# Side-chain edits at a nanobody interface with a Death-on-curing family protein

The target was a Death-on-curing family protein from the Terrabacteria group: MEFPTLSDVLSIHRLIVAETGGQSGLRDQGLLESALKAAENRHYYEEADVIACAATYAYHLCMAHAFIDGNKRVAAAVSETFLLINGWQLRMENVALVDMFLKIADGALLRDAIEEAFRHHAVAIGG

The starting binder was a nanobody (VHH): EVQLVESGGGLVQAGGSLRLSCVASGINYEIFFMAWYRQPPGNERDWVATIFNDKIKYADSVKGRFTVSRDNAKNTLYLQMNSLEPEDTATYYCWDVVFMIWGQGTLVTVSS

Predicted structure:
Amino acid sequence: MEFPTLSDVLSIHRLIVAETGGQSGLRDQGLLESALKAAENRHYYEEADVIACAATYAYHLCMAHAFIDGNKRVAAAVSETFLLINGWQLRMENVALVDMFLKIADGALLRDAIEEAFRHHAVAIGG
Amino acid sequence: EVQLVESGGGLVQAGGSLRLSCVASGINYEIFFMAWYRQPPGNERDWVATIFNDKIKYADSVKGRFTVSRDNAKNTLYLQMNSLEPEDTATYYCWDVVFMIWGQGTLVTVSS
């Protein structure tokens, strides 16, 4: 299982804020590192599969507020990244994906519900 | 706003080659995380290849025949397609994962 690095996530954030004109800046690197480790730890200690780890990224990155701006977009981009590099294609329309991350940020969609949504829409790459 | 435009599609005989381009427009744009997808007529959109930073991965059906490259000076992602087969007939799309945007597609038809 391949995990995005801190450097990868910071690059994704930089690109997002450069396009949107939002405020750059990392509010708390410790919160970011903790969110990234949450998915790795689920894999190593709970034997979580790729889909479960992707949902863990989505939830924790979205809720950590580690960046000044772009937290929802980073969470979405990193979740999609993790799925693709680990052999899964997420078949969701963009508007549905955006709506899901708004609900995560509002606290209306929790980790288990995110995982169920990803399992429903993810298909194995190469099949 | 970032926009993607694919080009280079067309009609080619089996065994032939094509090079697709995906040109991105945008201020301060950089190709970091993009993918090629294809949609065969009447079918779902299928993953072809991904570039993530310096790592490139391919679908098993295209390994050894297709090559991804990028030129950030031109904001262009390339798909070199060799040894084309009729099964490669599809509309080819580029997808930017960071910005969650698709291009409009370019049609590739491989005749037997």
């Amino acid at each position: 299982m391949e995990f995005p690095t801190l450097s990868d996530v910071l690059s994704i954030h930089r690109l997002i804020v450069a396009e949107t004109g939002g405020q750059s800046g990392l509010r708390d690197q410790g919160l970011l590192e903790s969110a990234l480790k949450a998915a790795e730890n689920r894999h190593y200690y709970e034997e979580a599969d790729v889909i479960a780890c992707a949902a863990t990224y989505a939830y924790h990155l979205c809720m950590a507020h580690a960046f000044i701006d772009g937290n929802k977009r980073v969470a979405a981009a990193v979740s999609e990244t993790f799925l693709l590099i680990n052999g899964w294609q997420l078949r969701m329309e963009n508007v549905a994906l955006v709506d899901m991350f708004l609900k995560i940020a509002d606290g209306a969609l929790l980790r288990d519900a995110i995982e169920e949504a990803f399992r429903h829409h993810a298909v194995a790459i190469g099949g | 706003e970032v926009q993607l435009v694919e080009s280079g599609g067309g009609l080619v005989q089996a065994g032939g080659s094509l090079r697709l381009s995906c040109v991105a427009s945008g201020i301060n744009y950089e190709i970091f995380f993009m993918a090629w997808y294809r949609q065969p007529p009447g079918n779902e959109r299928d993953w072809v290849a991904t570039i993530f930073n310096d790592k490139i991965k391919y679908a098993d059906s295209v390994k050894g025949r297709f090559t991804v490259s990028r030129d950030n000076a031109k904001n262009t992602l390339y798909l070199q397609m060799n040894s084309l087969e009729p099964e490669d007939t599809a509309t080819y799309y580029c997808w930017d994962v960071v910005f969650m945007i698709w291009g409009q597609g370019t049609l590739v038809t491989v005749s037997s």

The site was largely helical. The binder's CDR loops lay against a target helix bearing Asp8, Ile12, Leu15 and Glu19 and another bearing Glu80, Thr81 and Ile85, while its framework reached target Gln89, Arg91 and Ile125. Residues are numbered sequentially along each chain, not by an antibody scheme.

All structures and outcomes were computed rather than measured, with each effect judged by comparing predicted interfaces. Each step edited the current lead, meaning the best binder up to that point.

## CDR1 and CDR2 around the target's N-terminal region

The first step, F32L, replaced a CDR1 ring that lay across target Asp8, Ser11, Ile12 and Leu15. The modelled interface was essentially unchanged, and the edit was not kept. Leu32 reached only Leu15, but binder Phe33 shifted from target Thr81 to Ser11 and Ile12, which may have compensated.

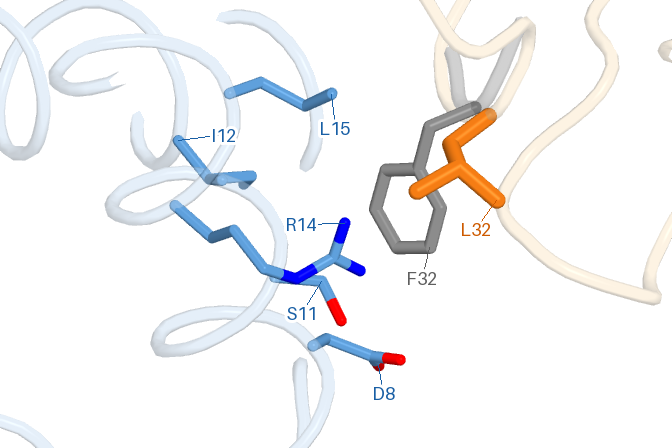
F32L beside target Asp8, Ser11, Ile12 and Leu15, with the old side chain gray, the new one orange and target residues blue. These views use one predicted model apiece and draw its polar contacts as dashes; only those that persist from model to model count as bonds in the text.

K57I altered a CDR2 lysine that formed a salt bridge with target Glu2 and a hydrogen bond to the backbone of target Ile85. The modelled interface deteriorated, so Lys57 stayed. Isoleucine rested against Ile85, but its side chain could make neither polar interaction. That loss probably mattered, even though binder Lys55 took up a bridge to Glu2.

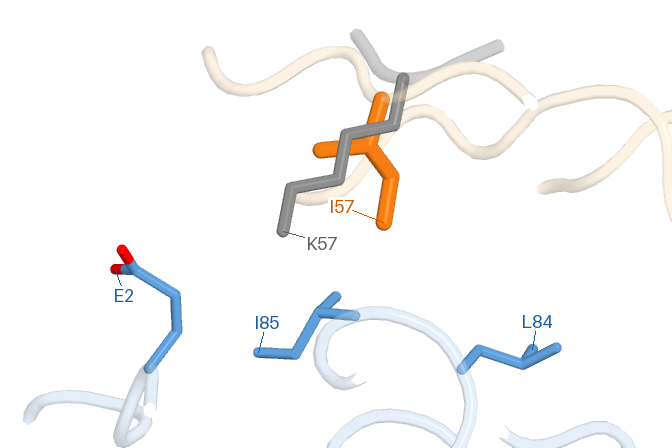
K57I with target Glu2, Leu84 and Ile85.

Next came F52M, at a CDR2 ring in contact with target Asp8, Thr81 and Ile85. It caused a deterioration in the model and was discarded. Met52 kept Thr81 and Ile85 but lost Asp8, suggesting that hydrophobic contact with those two residues was not enough here.

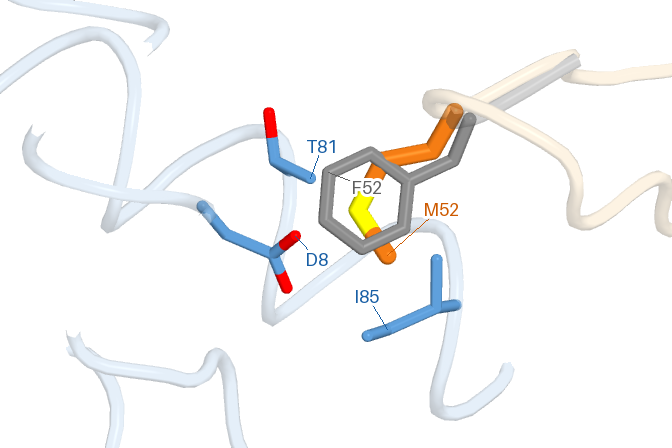
F52M with target Asp8, Thr81 and Ile85.

## CDR3 and CDR1 along the target's Leu15 helix

In CDR3, F99L replaced a ring resting on target Leu15 and Glu19. The modelled interface improved, and this variant became the current lead. Leu99 retained only Glu19, while binder Val97 moved from target Glu80 to Leu84 and binder Lys55 paired with target Glu2. Some framework contacts with target Arg91 were lost. The smaller side chain may have let the loop settle more favorably.

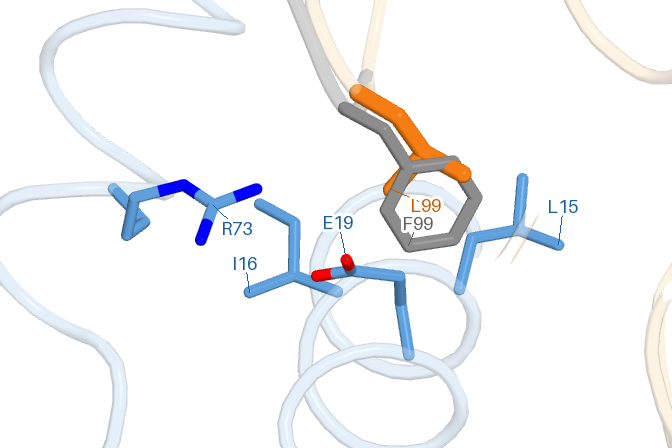
F99L with target Leu15, Ile16, Glu19 and Arg73.

F32L was then applied to this background, where Phe32 still covered target Asp8, Ser11, Ile12 and Leu15. The prediction held steady, and Phe32 remained. Leu32 only grazed Ser11, but binder Tyr29 and Leu99 gained contact with Leu15 and binder Asn53 hydrogen-bonded to Asp8, plausibly offsetting the loss.

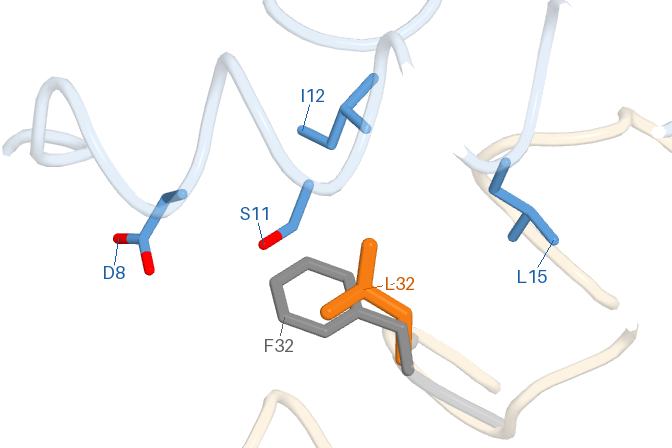
F32L with target Asp8, Ser11, Ile12 and Leu15.

L99W exchanged the leucine lying against target Glu19 for tryptophan. The modelled interface deteriorated sharply, and the edit was dropped. Trp99 touched more of the helix, spanning target Leu15, Ile16 and Glu19, yet binder Val97 lost target Leu84. The bulky ring may have gained its contacts at the expense of the loop's overall fit.

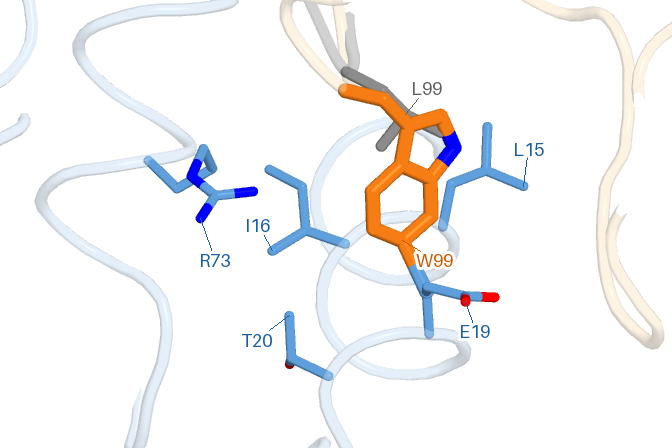
L99W with target Leu15, Ile16, Glu19, Thr20 and Arg73.

## The CDR2 edge

Y58P changed a residue with no consistent target contact. No appreciable change in the modelled interface followed, and Tyr58 was retained. Pro58 likewise stayed clear of the target. Binder Lys57 lost its bridge to target Glu2, while binder Glu30 and Arg45 gained contacts with target Leu15 and Arg91, respectively, perhaps balancing it.

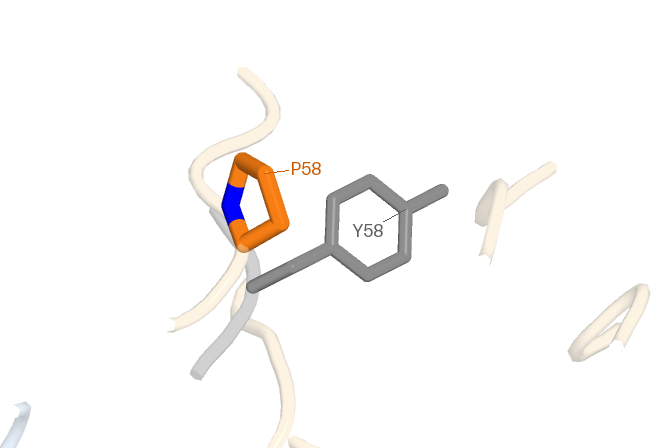
Y58P, with no target residue near enough to be drawn.

N53Q lengthened an amide side chain that only brushed target Asp8. This improved the modelled interface and was carried forward. Gln53 hydrogen-bonded to Asp8, probably because the extra methylene brought its amide within reach of the carboxylate. Binder Thr50 also came against target Leu84.

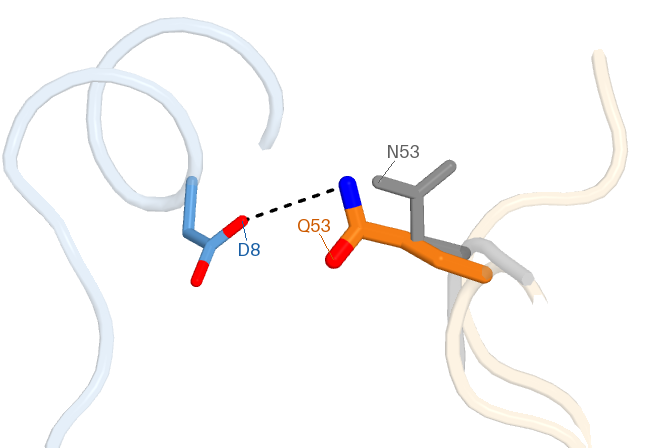
N53Q beside target Asp8.

## The helical face from target Asp8 to Glu19

L99I substituted an isomer for the leucine, which now touched target Ile16 and Glu19. A large deterioration appeared in the model, and Leu99 stayed. Ile99 kept only Glu19, and binder Thr50 lost target Leu84. Isoleucine branches closer to the backbone, so shape appeared to matter here as well as size.

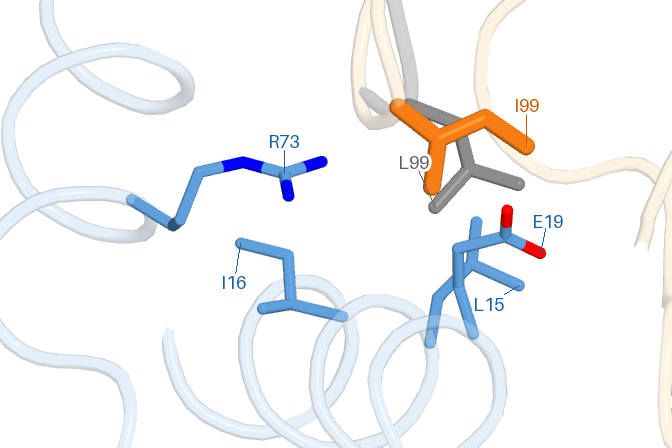
L99I with target Leu15, Ile16, Glu19 and Arg73.

F32L was next tried with Gln53 in place, the ring again spanning target Asp8, Ser11, Ile12 and Leu15. This time the modelled interface deteriorated, and the edit was rejected. Leu32 held Ser11 and Leu15 alone, and binder Leu99 lost target Ile16. Neighboring residues seemed less able to compensate in this background.

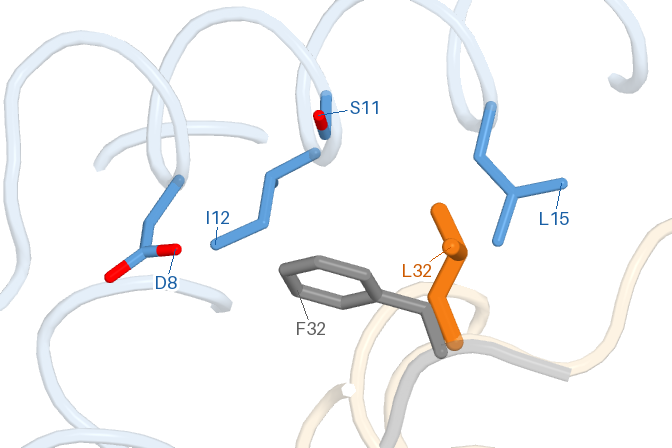
F32L against target Asp8, Ser11, Ile12 and Leu15.

F52K put a positive charge in place of a ring then resting on target Thr81 and Ile85. The modelled interface improved, and Lys52 entered the current lead. It formed a salt bridge with target Asp8, while binder Gln53 lost its hydrogen bond there. Binder Val97 and Lys57 picked up Thr81 and Ile85, respectively. Charge pairing, which methionine could not offer, was the likely advantage.

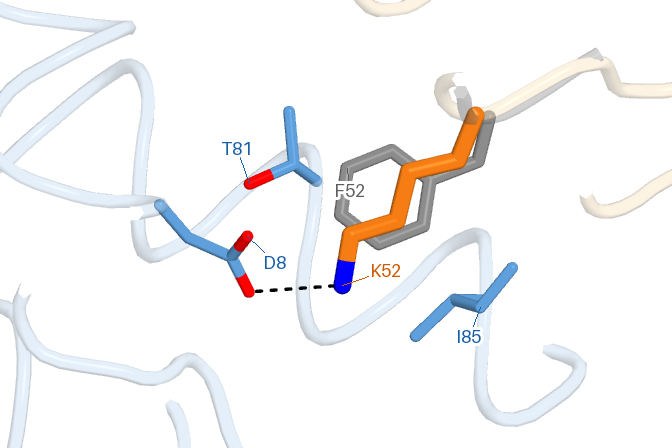
F52K with target Asp8, Thr81 and Ile85.

L99F restored the starting residue where leucine now contacted target Leu15, Ile16 and Glu19. The modelled interface deteriorated markedly, so leucine was retained. Phe99 missed Ile16. Although CDR1 gained backbone hydrogen bonds to Glu19, binder Val2 lost its own, and binder Glu44 lost a salt bridge with target Arg91. As with tryptophan, an aromatic ring seemed to disturb how the binder sat.

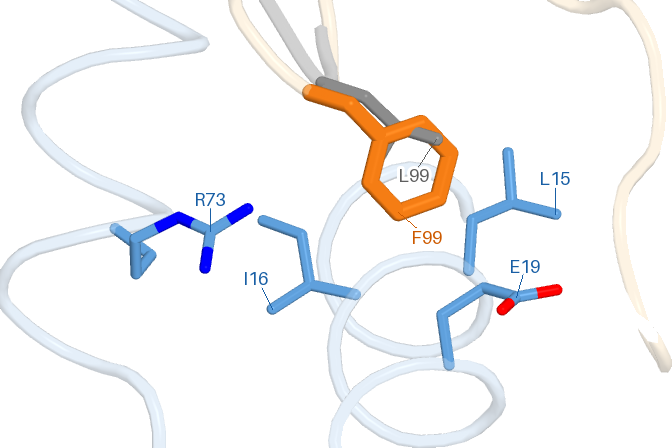
L99F with target Leu15, Ile16, Glu19 and Arg73.

## Polar contacts around the helices

K55R exchanged one basic residue for another at a salt bridge with target Glu2. The modelled interface stayed level, leaving the current lead as it was. Arg55 made the same bridge, suggesting that either positive group could serve.

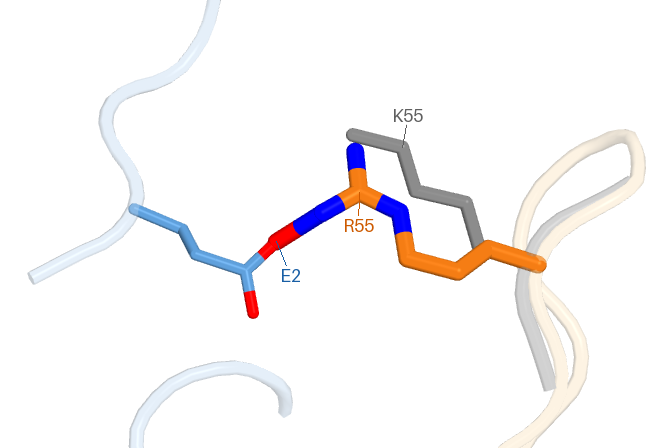
K55R beside target Glu2.

M100R edited a CDR3 methionine that touched target Ala76 and Leu97 and made a backbone hydrogen bond to target Asn94. An improvement in the modelled interface followed, and the edit was adopted. Arg100 kept Leu97, formed a salt bridge with target Glu80, and hydrogen-bonded to Asn94 and the backbone of target Met92. Arginine probably suited this mixed surface by combining a long aliphatic stem with a charged, hydrogen-donating tip.

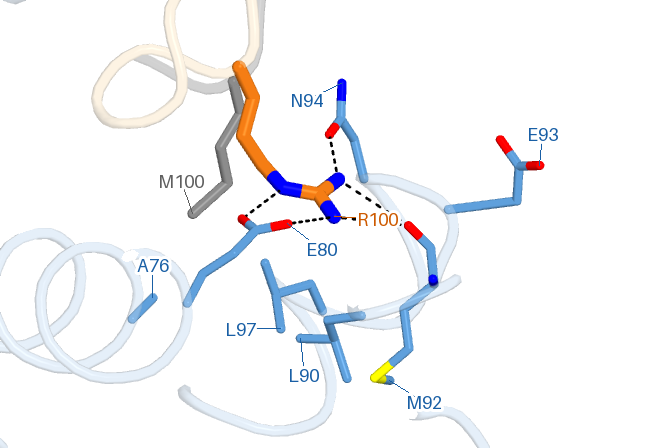
M100R with target Ala76, Glu80, Met92, Asn94 and Leu97.

In CDR1, Y29E replaced a tyrosine lying on target Leu15. The predicted effect was negligible, and Tyr29 stayed. Glu29 contacted target Arg14 and Leu15 and made a backbone hydrogen bond to target Glu19. Neighboring binder residues also gained contacts, but Val2 lost its bond to Glu19 and Leu99 lost target Ile16, so gains and losses may have cancelled.

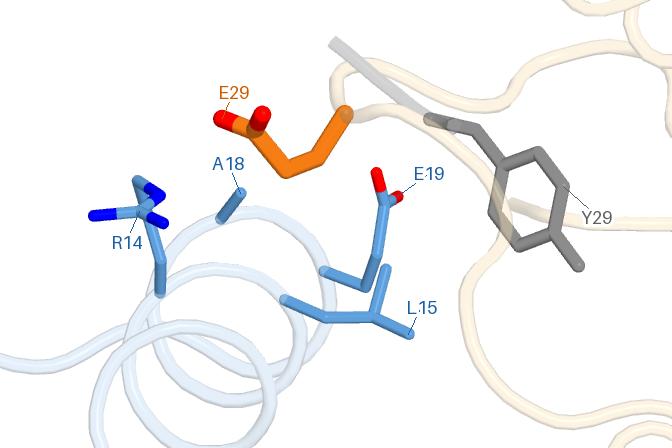
Y29E with target Arg14, Leu15, Ala18 and Glu19.

R100I placed isoleucine where arginine engaged target Glu80, Met92, Asn94 and Leu97. The modelled interface deteriorated severely, and Arg100 was kept. Ile100 made only glancing contact with Glu80. A short, branched hydrocarbon presumably lacked both the reach of methionine and the polar chemistry of arginine.

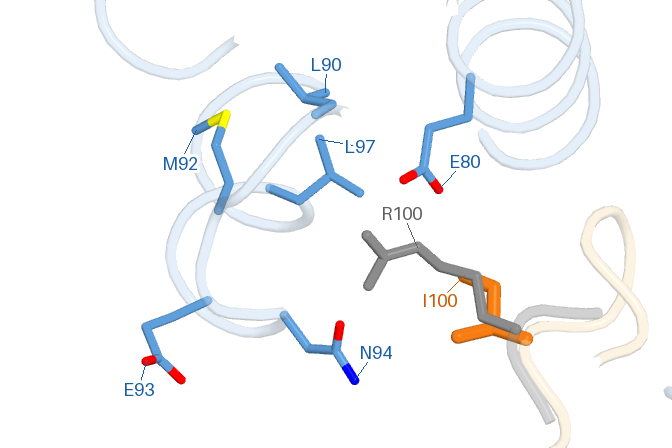
R100I with target Glu80, Met92, Asn94 and Leu97.

Q53L changed a glutamine that by now only skimmed target Asp8. The modelled interface was much the same, and the edit was not taken up. Leu53 was equally peripheral, suggesting that the amide had become dispensable once binder Lys52 paired with Asp8.

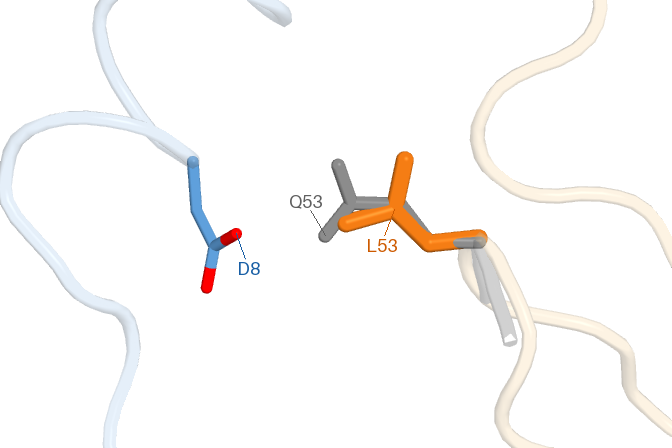
Q53L beside target Asp8.

K55R was also tested with Arg100 present, where Lys55 both lay against target Glu2 and formed a salt bridge with it. The modelled interface neither improved nor deteriorated appreciably, so lysine remained. Arg55 preserved both interactions, again implying that charge mattered more than the group carrying it.

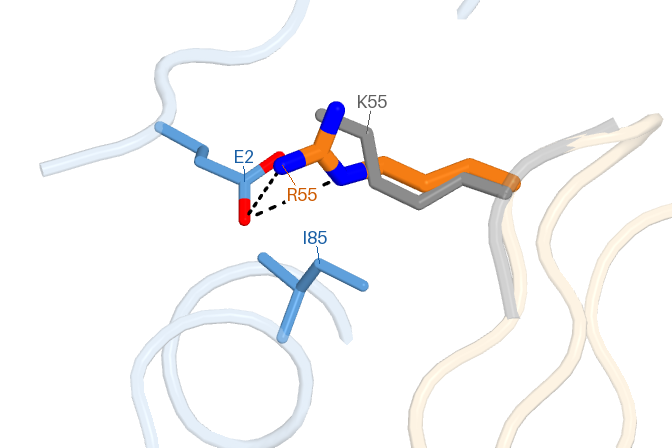
K55R with target Glu2 and Ile85.

## The interface as a whole

The best design carried F52K, N53Q, F99L and M100R: EVQLVESGGGLVQAGGSLRLSCVASGINYEIFFMAWYRQPPGNERDWVATIKQDKIKYADSVKGRFTVSRDNAKNTLYLQMNSLEPEDTATYYCWDVVLRIWGQGTLVTVSS

Its interface was predicted with confidence and was greatly improved over that of the starting model.

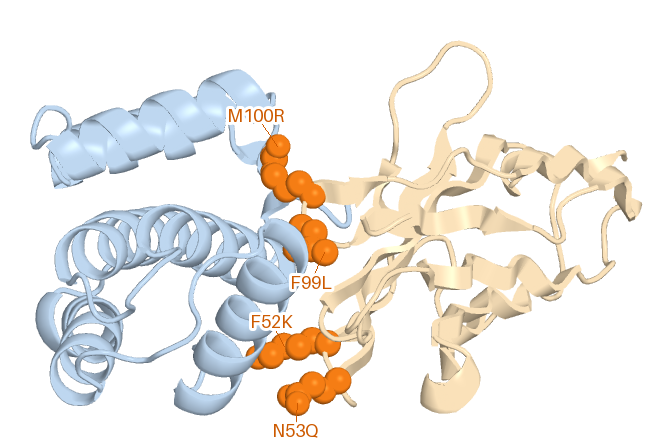
The whole final complex, with the target pale blue, the binder pale orange and side chains differing from the start as orange spheres.

The predictions favored a hydrophobic center bordered by positive charges. Binder Phe32, Val98 and Leu99 covered the patch formed by target Ile12, Leu15 and Ile16, while binder Phe33 and Val97 covered target Thr81, Leu84 and Ile85. Leucine was preferred at position 99 over both aromatic residues tried and isoleucine, and phenylalanine was the safer choice at 32. Positions 33, 97 and 98 and the framework contacts were never edited, so their preferences remained unknown.

Around that center, the predictions favored binder Lys52 for target Asp8, binder Lys57 for target Glu2 and the Ile85 backbone, and binder Arg100 for target Glu80 and the adjoining loop. Either lysine or arginine served at binder position 55, and positions 29, 58 and, once Lys52 was present, 53 tolerated the alternatives tried. The changes to avoid were aromatic bulk or branching near the backbone at 99, methionine at 52, and isoleucine in place of the long basic side chains at 57 and 100.